# Designing a minibinder for a YhcG N-terminal domain-containing protein

The target is a YhcG N-terminal domain-containing protein from Subtercola boreus.

Target sequence: MLRLYWRIGHTILGRQRVESWGSGVLNRLAADLRAEFPSTEGFSLANLAYMRRYAEGWMEDAILQQAVGELPWSHIVSLLDKLDDQSLRDWYAAMHV

Starting binder: MTPLEILRARARDPNEAIVVFVQELLEIYEEGGSEGDIDARIRELRRAARAWLAEYERRAAAQ

Structure prediction before any mutation:
């Protein structure tokens, strides 16, 4: 669920901006989430980092109203990996709806 | 407020409960303390999440 991933990423981003975090905190978060929510996939360290980048790249109203709120997660990850420019990410997201 | 009371107040479905769980976990990590204190707080939070989910599933089954 993209909205769940966005909210998790937004939470991580807000805390990271106040705290200087190493990868150890995200790794512990991943482990604790997998332990408590084993039926919910996607709680790897790498995927939590993508969730943070997702929330960094798009505001909540974009997720609620635009194509980036409805794409498959694999497409969002591809946009983040392949493009460095946020305007290009937005352009490609709108084109693939 | 207890972790269960926080979940009851802030989560209406399992996805919201996951978000609240993340928020409370990050609070525990940031506050720190002895390793024993941190572990106990995490165990309490996990028990609360399980109790909350059981309550939710009972409501869903009763329709």
């Amino acid at each position: 669920m993209l909205r769940l991933y966005w909210r998790i990423g937004h939470t991580i981003l807000g805390r990271q901006r106040v705290e200087s975090w190493g990868s150890g905190v995200l790794n512990r978060l991943a482990a604790d989430l997998r332990a408590e929510f084993p039926s919910t996939e996607g709680f790897s360290l790498a995927n939590l980092a993508y969730m943070r980048r997702y929330a960094e790249g798009w505001m909540e109203d974009a997720i609620l109203q635009q194509a980036v709120g409805e794409l498959p997660w694999s497409h969002i990850v591809s946009l983040l990996d392949k493009l460095d420019d946020q305007s290009l990410r937005d352009w490609y997201a709108a084109m693939h709806v | 407020m207890t972790p269960l009371e926080i979940l009851r107040a802030r989560a209406r479905d399992p996805n919201e409960a996951i978000v609240v769980f993340v928020q409370e976990l990050l609070e525990i990590y940031e506050e720190g303390g002895s390793e024993g204190d941190i572990d106990a707080r995490i165990r309490e939070l996990r028990r609360a999440a399980r109790a909350w989910l059981a309550e939710y599933e009972r409501r869903a089954a009763a329709q």

All structures and outcomes here are computed predictions about the interface, not measurements.

## Variant 1

Q: Would Glu16 to Trp with Leu25 to Lys be a predicted gain or loss for binding?

A: A large loss, so the starting design remains the parent, the best design so far. On binder helix 2, Trp16 gives up glutamate's salt bridge to target Arg7. Lys25 keeps leucine's contacts with target Leu29 and Asp32, adding a salt bridge to Asp32 and packing against Arg28. Either edit could be responsible.

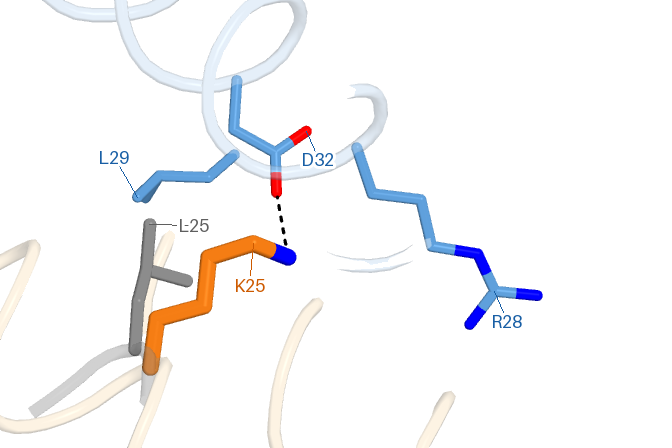
Leu25 to Lys beside target Arg28, Leu29 and Asp32, with the old side chain gray, the new one orange and target residues blue. In every panel, a dashed line is a polar contact in that particular model; the description keeps to bonds found in a majority of the models.

## Variant 2

Q: Is predicted binding impaired by Ile18 to Asn with Glu30 to Ser?

A: Yes, and both are dropped. On helix 2, Ile18 rests against target Leu4, Phe37 and Phe43, a nonpolar patch that asparagine hardly reaches. Ser30 trades a salt bridge with target Arg15 for a hydrogen bond to target Glu19. Both changes could contribute.

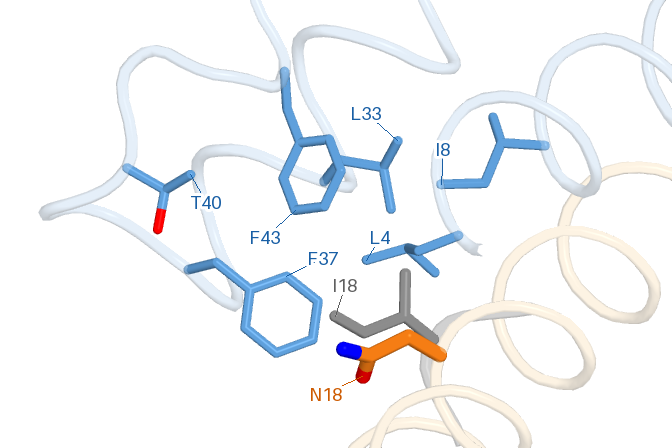
Ile18 to Asn near target Leu4, Phe37 and Phe43.

## Variant 3

Q: I only have budget for variants predicted to improve binding. Does Arg46 to Ile qualify?

A: It doesn't; predicted binding goes down, and the parent stays. Arg46 reaches from helix 3 to form a salt bridge with target Glu36. Short, uncharged isoleucine only grazes that residue, suggesting that reach and positive charge matter here.

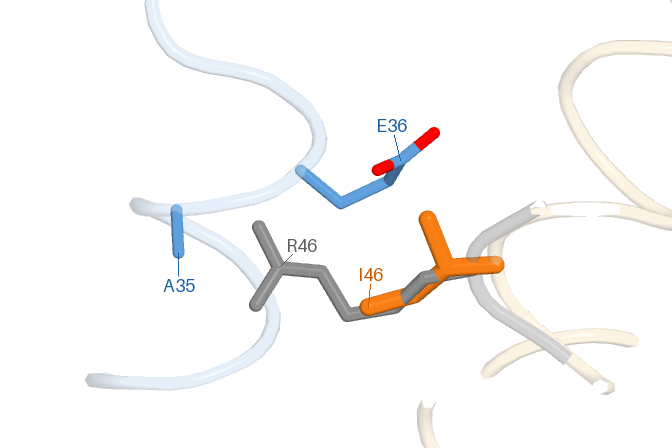
Arg46 to Ile beside target Ala35 and Glu36.

## Variant 4

Q: What would you expect Leu25 to Asn with Ala49 to Trp to do to binding?

A: Probably weaken it, so neither is kept. Asn25 retains leucine's neighbours and hydrogen-bonds to target Asp32. On helix 3, Trp49 extends alanine's contact with target Glu36 to Phe37. Elsewhere, binder Ile18 loses target Phe43 and binder Tyr29 loses target Leu29, which may offset the additions.

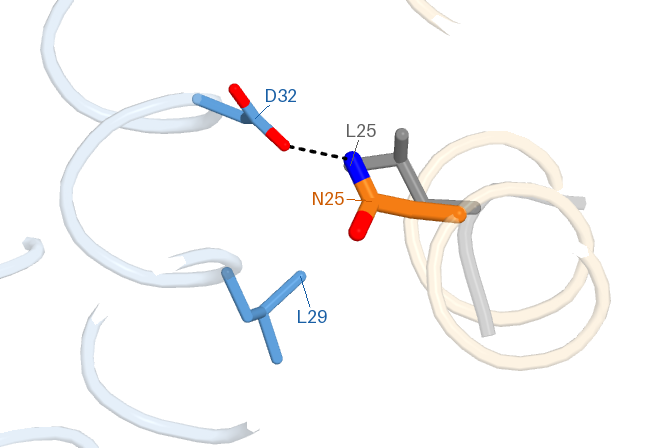
Leu25 to Asn beside target Leu29 and Asp32.

## Variant 5

Q: Is Ile18 to Glu with Ile42 to Val expected to keep, gain or lose binding?

A: Likely to lose it, and the parent stands. Glu18 hydrogen-bonds to target Thr40 but leaves Leu4 and puts a charge against Phe37 and Phe43. Position 42, on helix 3, scarcely meets the target before or after, so the glutamate is the likelier cause.

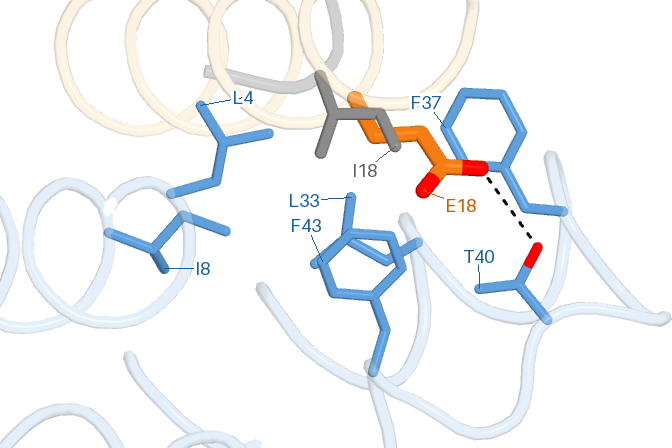
Ile18 to Glu among target Leu4, Phe37, Thr40 and Phe43.

## Variant 6

Q: Would Phe21 to Asn with Leu26 to Met be a predicted gain or loss?

A: A large loss, and both are discarded. In the parent's helix 2, Phe21 lies against target Leu33, Glu36 and Phe37, and Leu26 against target Ile12, Arg15 and Trp21. Disturbing these largely nonpolar contacts may unseat the helix, but the variant cannot be placed reliably on the target.

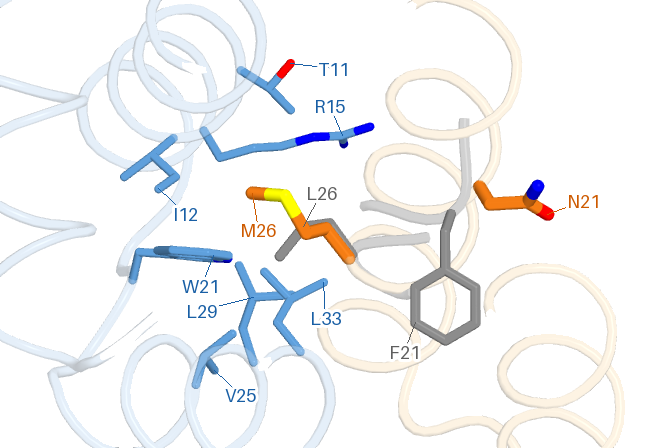
Leu26 to Met and Phe21 to Asn, with target Ile12, Arg15, Trp21 and Leu33.

## Variant 7

Q: Is predicted binding impaired by Asn15 to Glu?

A: No, it's preserved, and without a gain the parent stays. Both side chains touch target Leu4 from helix 2, so this position appears to tolerate a negative charge.

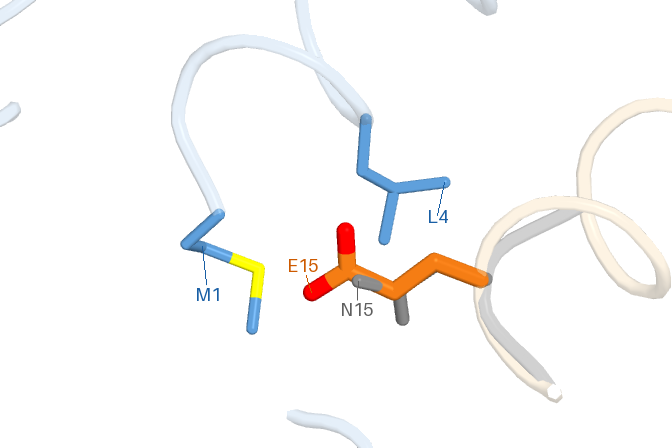
Asn15 to Glu beside target Met1 and Leu4.

## Variant 8

Q: If I can only afford predicted improvements, does Ile18 to Glu with Ala60 to Arg qualify?

A: It doesn't; predicted binding falls, and both are dropped. Glu18 holds target Phe37 but loses Leu4 and Phe43. Position 60, on helix 3, has no lasting target contact either way, which again points to a charge ill suited to the nonpolar patch.

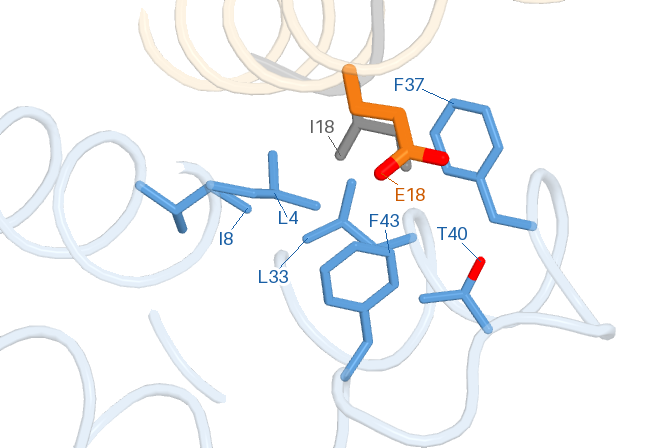
Ile18 to Glu near target Leu4, Phe37 and Phe43.

## Variant 9

Q: What would you expect from Ile18 to Trp with Leu25 to Glu?

A: Probably weaker binding, so the parent stands. Trp18 loses target Leu4 but adds Tyr5, Ile8 and Thr40, while Glu25 brings negative charge close to target Asp32. Repulsion, a bulky ring shifting the helix, or both may be at work.

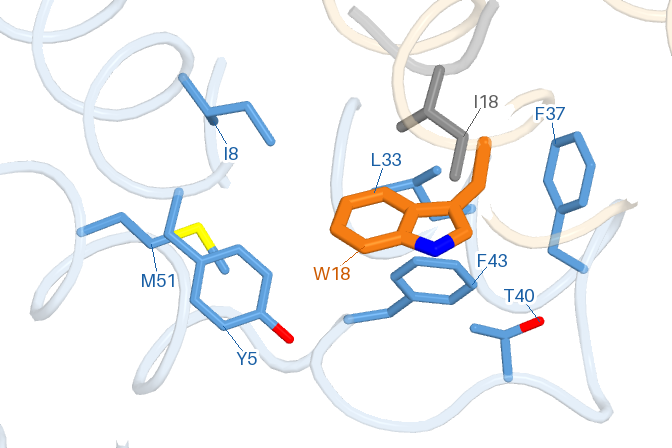
Ile18 to Trp among target Tyr5, Ile8, Phe37, Thr40 and Phe43.

## Variant 10

Q: Is Asn15 to Asp with Glu27 to Arg expected to keep, gain or lose binding?

A: Likely to gain, and this becomes the parent. Asp15 still touches target Leu4, while Arg27, also on helix 2, gives up a salt bridge to target Arg15. Those contacts don't explain the gain. Small shifts may help: binder Leu26 reaches target Leu29, and binder Tyr29 and Arg46 hydrogen-bond to the target's backbone.

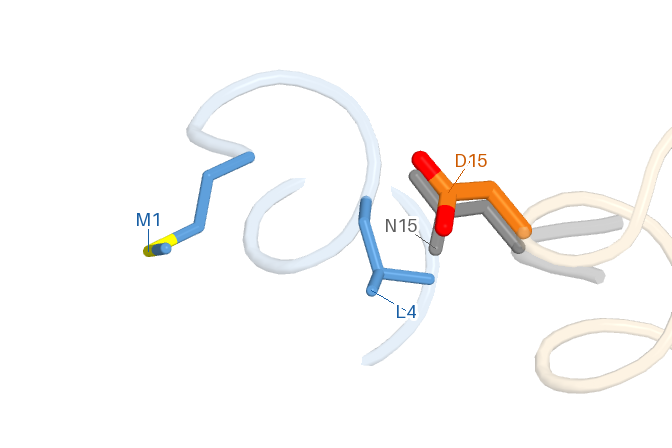
Asn15 to Asp beside target Met1 and Leu4.

## Variant 11

Q: Would Glu30 to Arg with Arg46 to Lys be a predicted gain or loss?

A: Neither one, so the parent stays. Arg30 replaces a salt bridge to target Arg15 with a like charge nearby. Lys46 moves its salt bridge from target Glu36 to Asp32, consistent with this acidic stretch accepting either long, positive side chain.

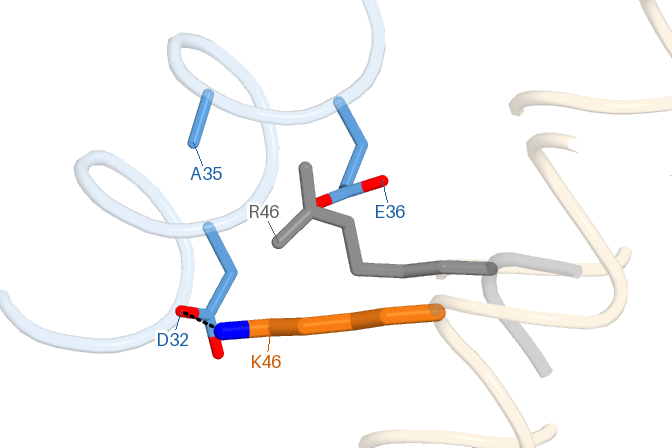
Arg46 to Lys beside target Asp32, Ala35 and Glu36.

## Variant 12

Q: Is predicted binding impaired by Ile18 to Phe with Ile42 to Arg?

A: Yes, severely, and neither is kept. Phe18 leaves target Leu4 while gaining Ile8, Leu33 and Phe43. Arg42 forms a salt bridge with target Asp32 but sits near positive Arg28. The binder's Glu16 also loses its salt bridge to target Arg7. Extra bulk or repulsion may be displacing the binder.

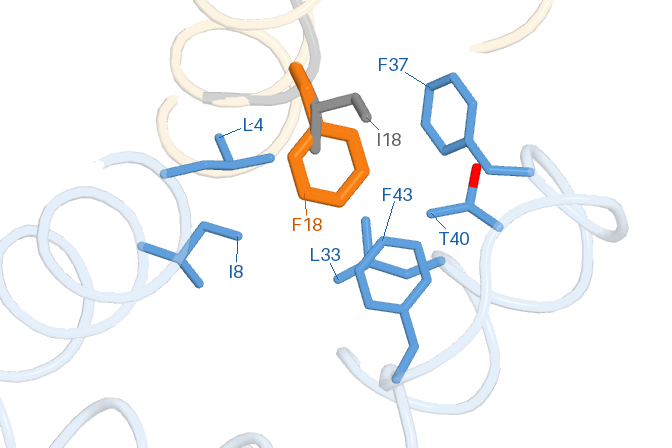
Ile18 to Phe among target Leu4, Ile8, Leu33, Phe37 and Phe43.

## Variant 13

Q: My budget covers only predicted gains. Does Val19 to Arg with Leu26 to Met qualify?

A: It doesn't; predicted binding drops sharply, and the parent stands. Val19, on helix 2, lies against target Arg7, which could repel an arginine. As in variant 6, Met26 appears in a design with no dependable bound structure. That casts suspicion on replacing the well-packed leucine, without isolating it.

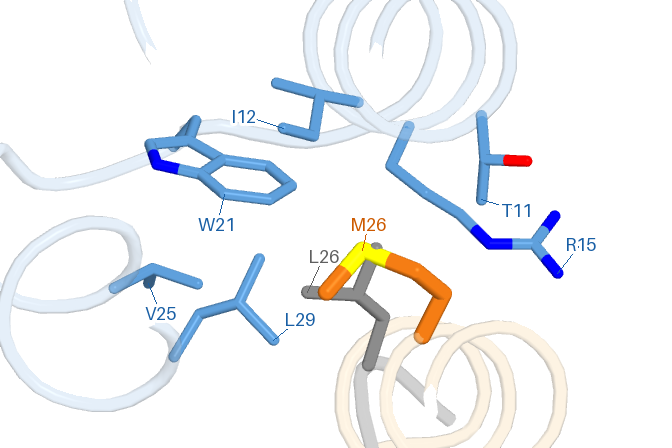
Leu26 to Met among target Thr11, Ile12, Arg15, Trp21 and Leu29.

## Variant 14

Q: What would you expect Phe21 to Leu to do to binding, if anything?

A: Probably nothing, so Phe21 stays. Leucine loses target Leu33 and Glu36 but holds Phe37, suggesting that a nonpolar side chain can serve here without a ring.

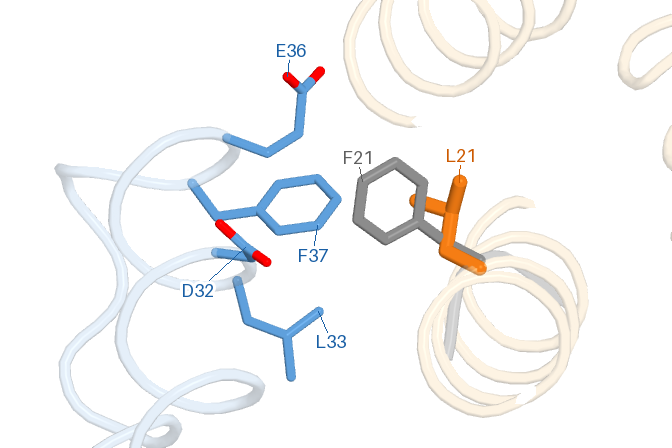
Phe21 to Leu beside target Leu33, Glu36 and Phe37.

## Variant 15

Q: Is Phe21 to Met with Val22 to Ala expected to keep, gain or lose binding?

A: Likely to lose it, and both are dropped. Met21 no longer meets target Leu33. On helix 2, Val22 touches target Ile8, Thr11, Leu29 and Leu33, whereas alanine reaches only Leu33. The pair may leave the middle of the interface underfilled.

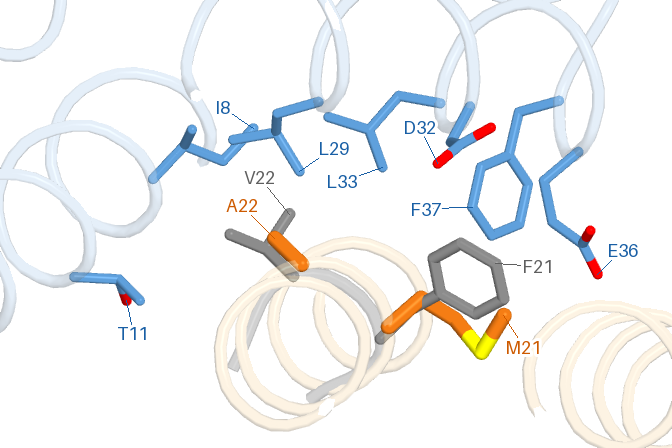
Phe21 to Met and Val22 to Ala, with target Ile8, Thr11, Leu29, Leu33 and Phe37.

## Variant 16

Q: Would Phe21 to Tyr be a predicted gain or loss?

A: A loss, so the parent stays. The ring keeps the same target neighbours, but binder Arg46 shifts from target Ala35 and Glu36 to Asp32. The added hydroxyl may fit poorly in this mostly nonpolar spot.

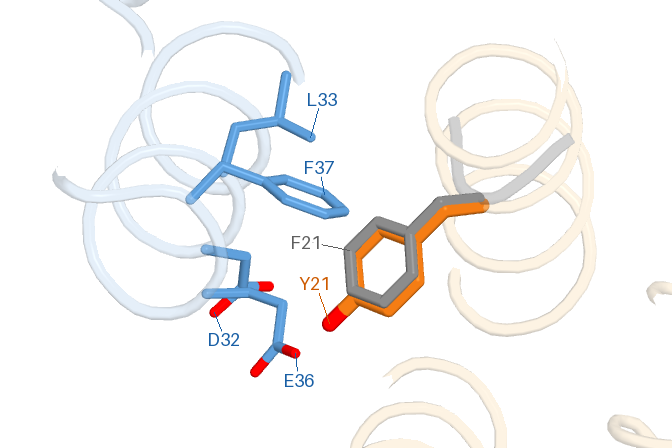
Phe21 to Tyr beside target Asp32, Leu33, Glu36 and Phe37.

## Variant 17

Q: Is predicted binding impaired by Val22 to Thr?

A: Not at all; it's enhanced, and Thr22 joins the parent. Threonine keeps valine's branched shape with a hydroxyl in place of a methyl. It retains only target Leu29 of valine's neighbours, so the contacts leave this gain unexplained.

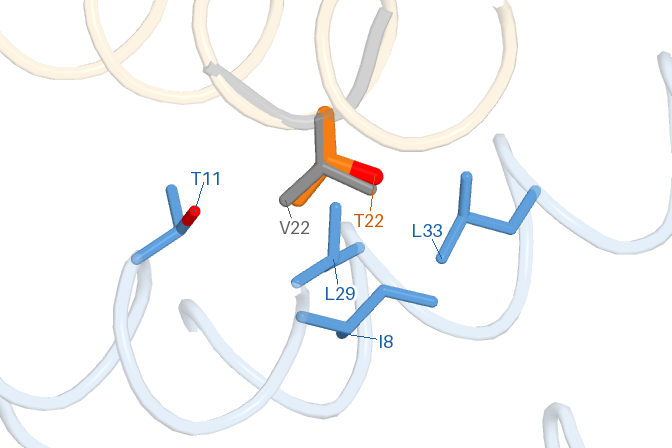
Val22 to Thr among target Ile8, Thr11, Leu29 and Leu33.

## Variant 18

Q: I can fund only predicted improvements. Does Gln23 to Asp with Leu25 to Tyr qualify?

A: It qualifies; predicted binding goes up, and both enter the parent. On helix 2, Asp23 keeps glutamine's contact with target Thr11 and adds a salt bridge to Arg15. Tyr25 retains target Leu29, adds packing against Arg28, and hydrogen-bonds to Asp32 and the Arg28 backbone. A ring with a polar tip plausibly suits this mixed surface, though either edit could account for the gain.

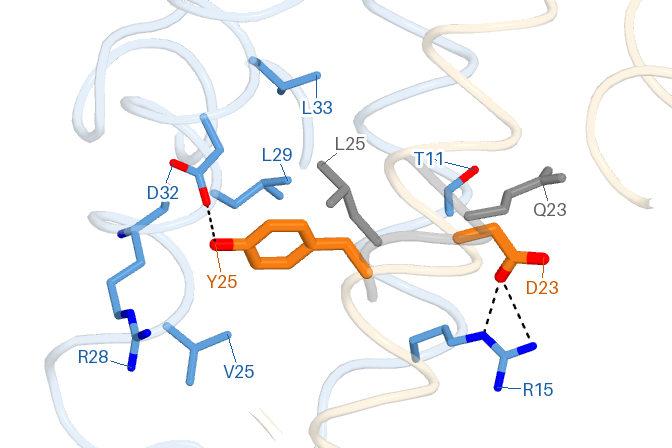
Leu25 to Tyr and Gln23 to Asp, with target Thr11, Arg15, Arg28, Leu29 and Asp32.

## Variant 19

Q: What would you expect Tyr29 to Phe with Arg50 to Ala to do to binding?

A: Probably nothing, and neither is carried forward. On helix 2, Phe29 loses the hydrogen bond to target Arg28 but lies against Trp21, Val25 and Arg28. On helix 3, Ala50 gives up a salt bridge to target Glu36. These bonds may be dispensable, or the new packing may compensate.

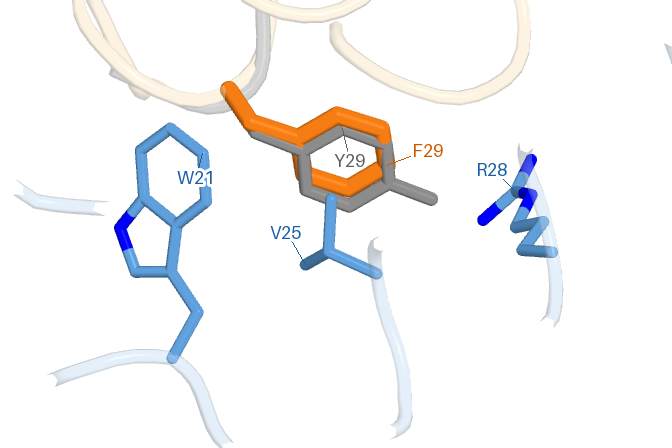
Tyr29 to Phe beside target Trp21, Val25 and Arg28.

## What the target wants

The best design is variant 18, which carries Asn15 to Asp, Val22 to Thr, Gln23 to Asp, Leu25 to Tyr and Glu27 to Arg. It is predicted to bind far better than the start, with a confidently modelled interface.

Final binder: MTPLEILRARARDPDEAIVVFTDEYLRIYEEGGSEGDIDARIRELRRAARAWLAEYERRAAAQ

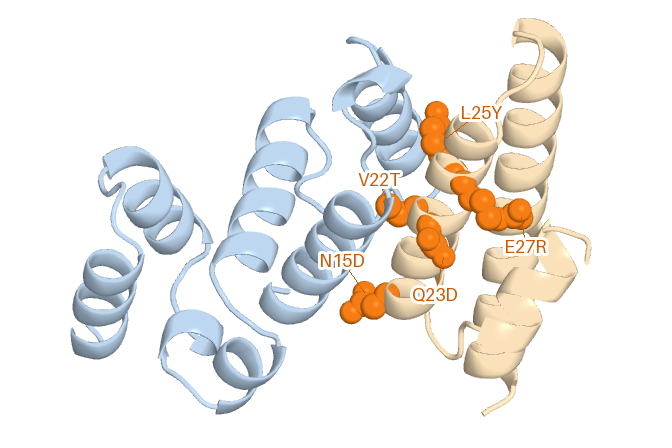
The final complex, with the target pale blue, the binder pale orange and side chains that differ from the start as orange spheres.

The predictions favor a largely nonpolar core on binder helix 2: isoleucine at 18 against target Leu4, Phe37 and Phe43, phenylalanine or leucine at 21 against target Phe37, and leucine at 26 against target Ile12 and Trp21. At 22, they prefer threonine to valine.

Around that core, they favor Asp23 toward target Arg15 together with Tyr25 toward target Arg28 and Asp32, and a long, positive side chain at 46 for target Asp32 and Glu36. Asp15 and Arg27 are favored as a pair, for unclear reasons.

The clearest edits to avoid are Phe21 to Tyr and Arg46 to Ile. Polar or aromatic residues at 18, lysine, asparagine or glutamate at 25, and methionine at 26 also accompany weaker predicted binding, though always alongside another edit.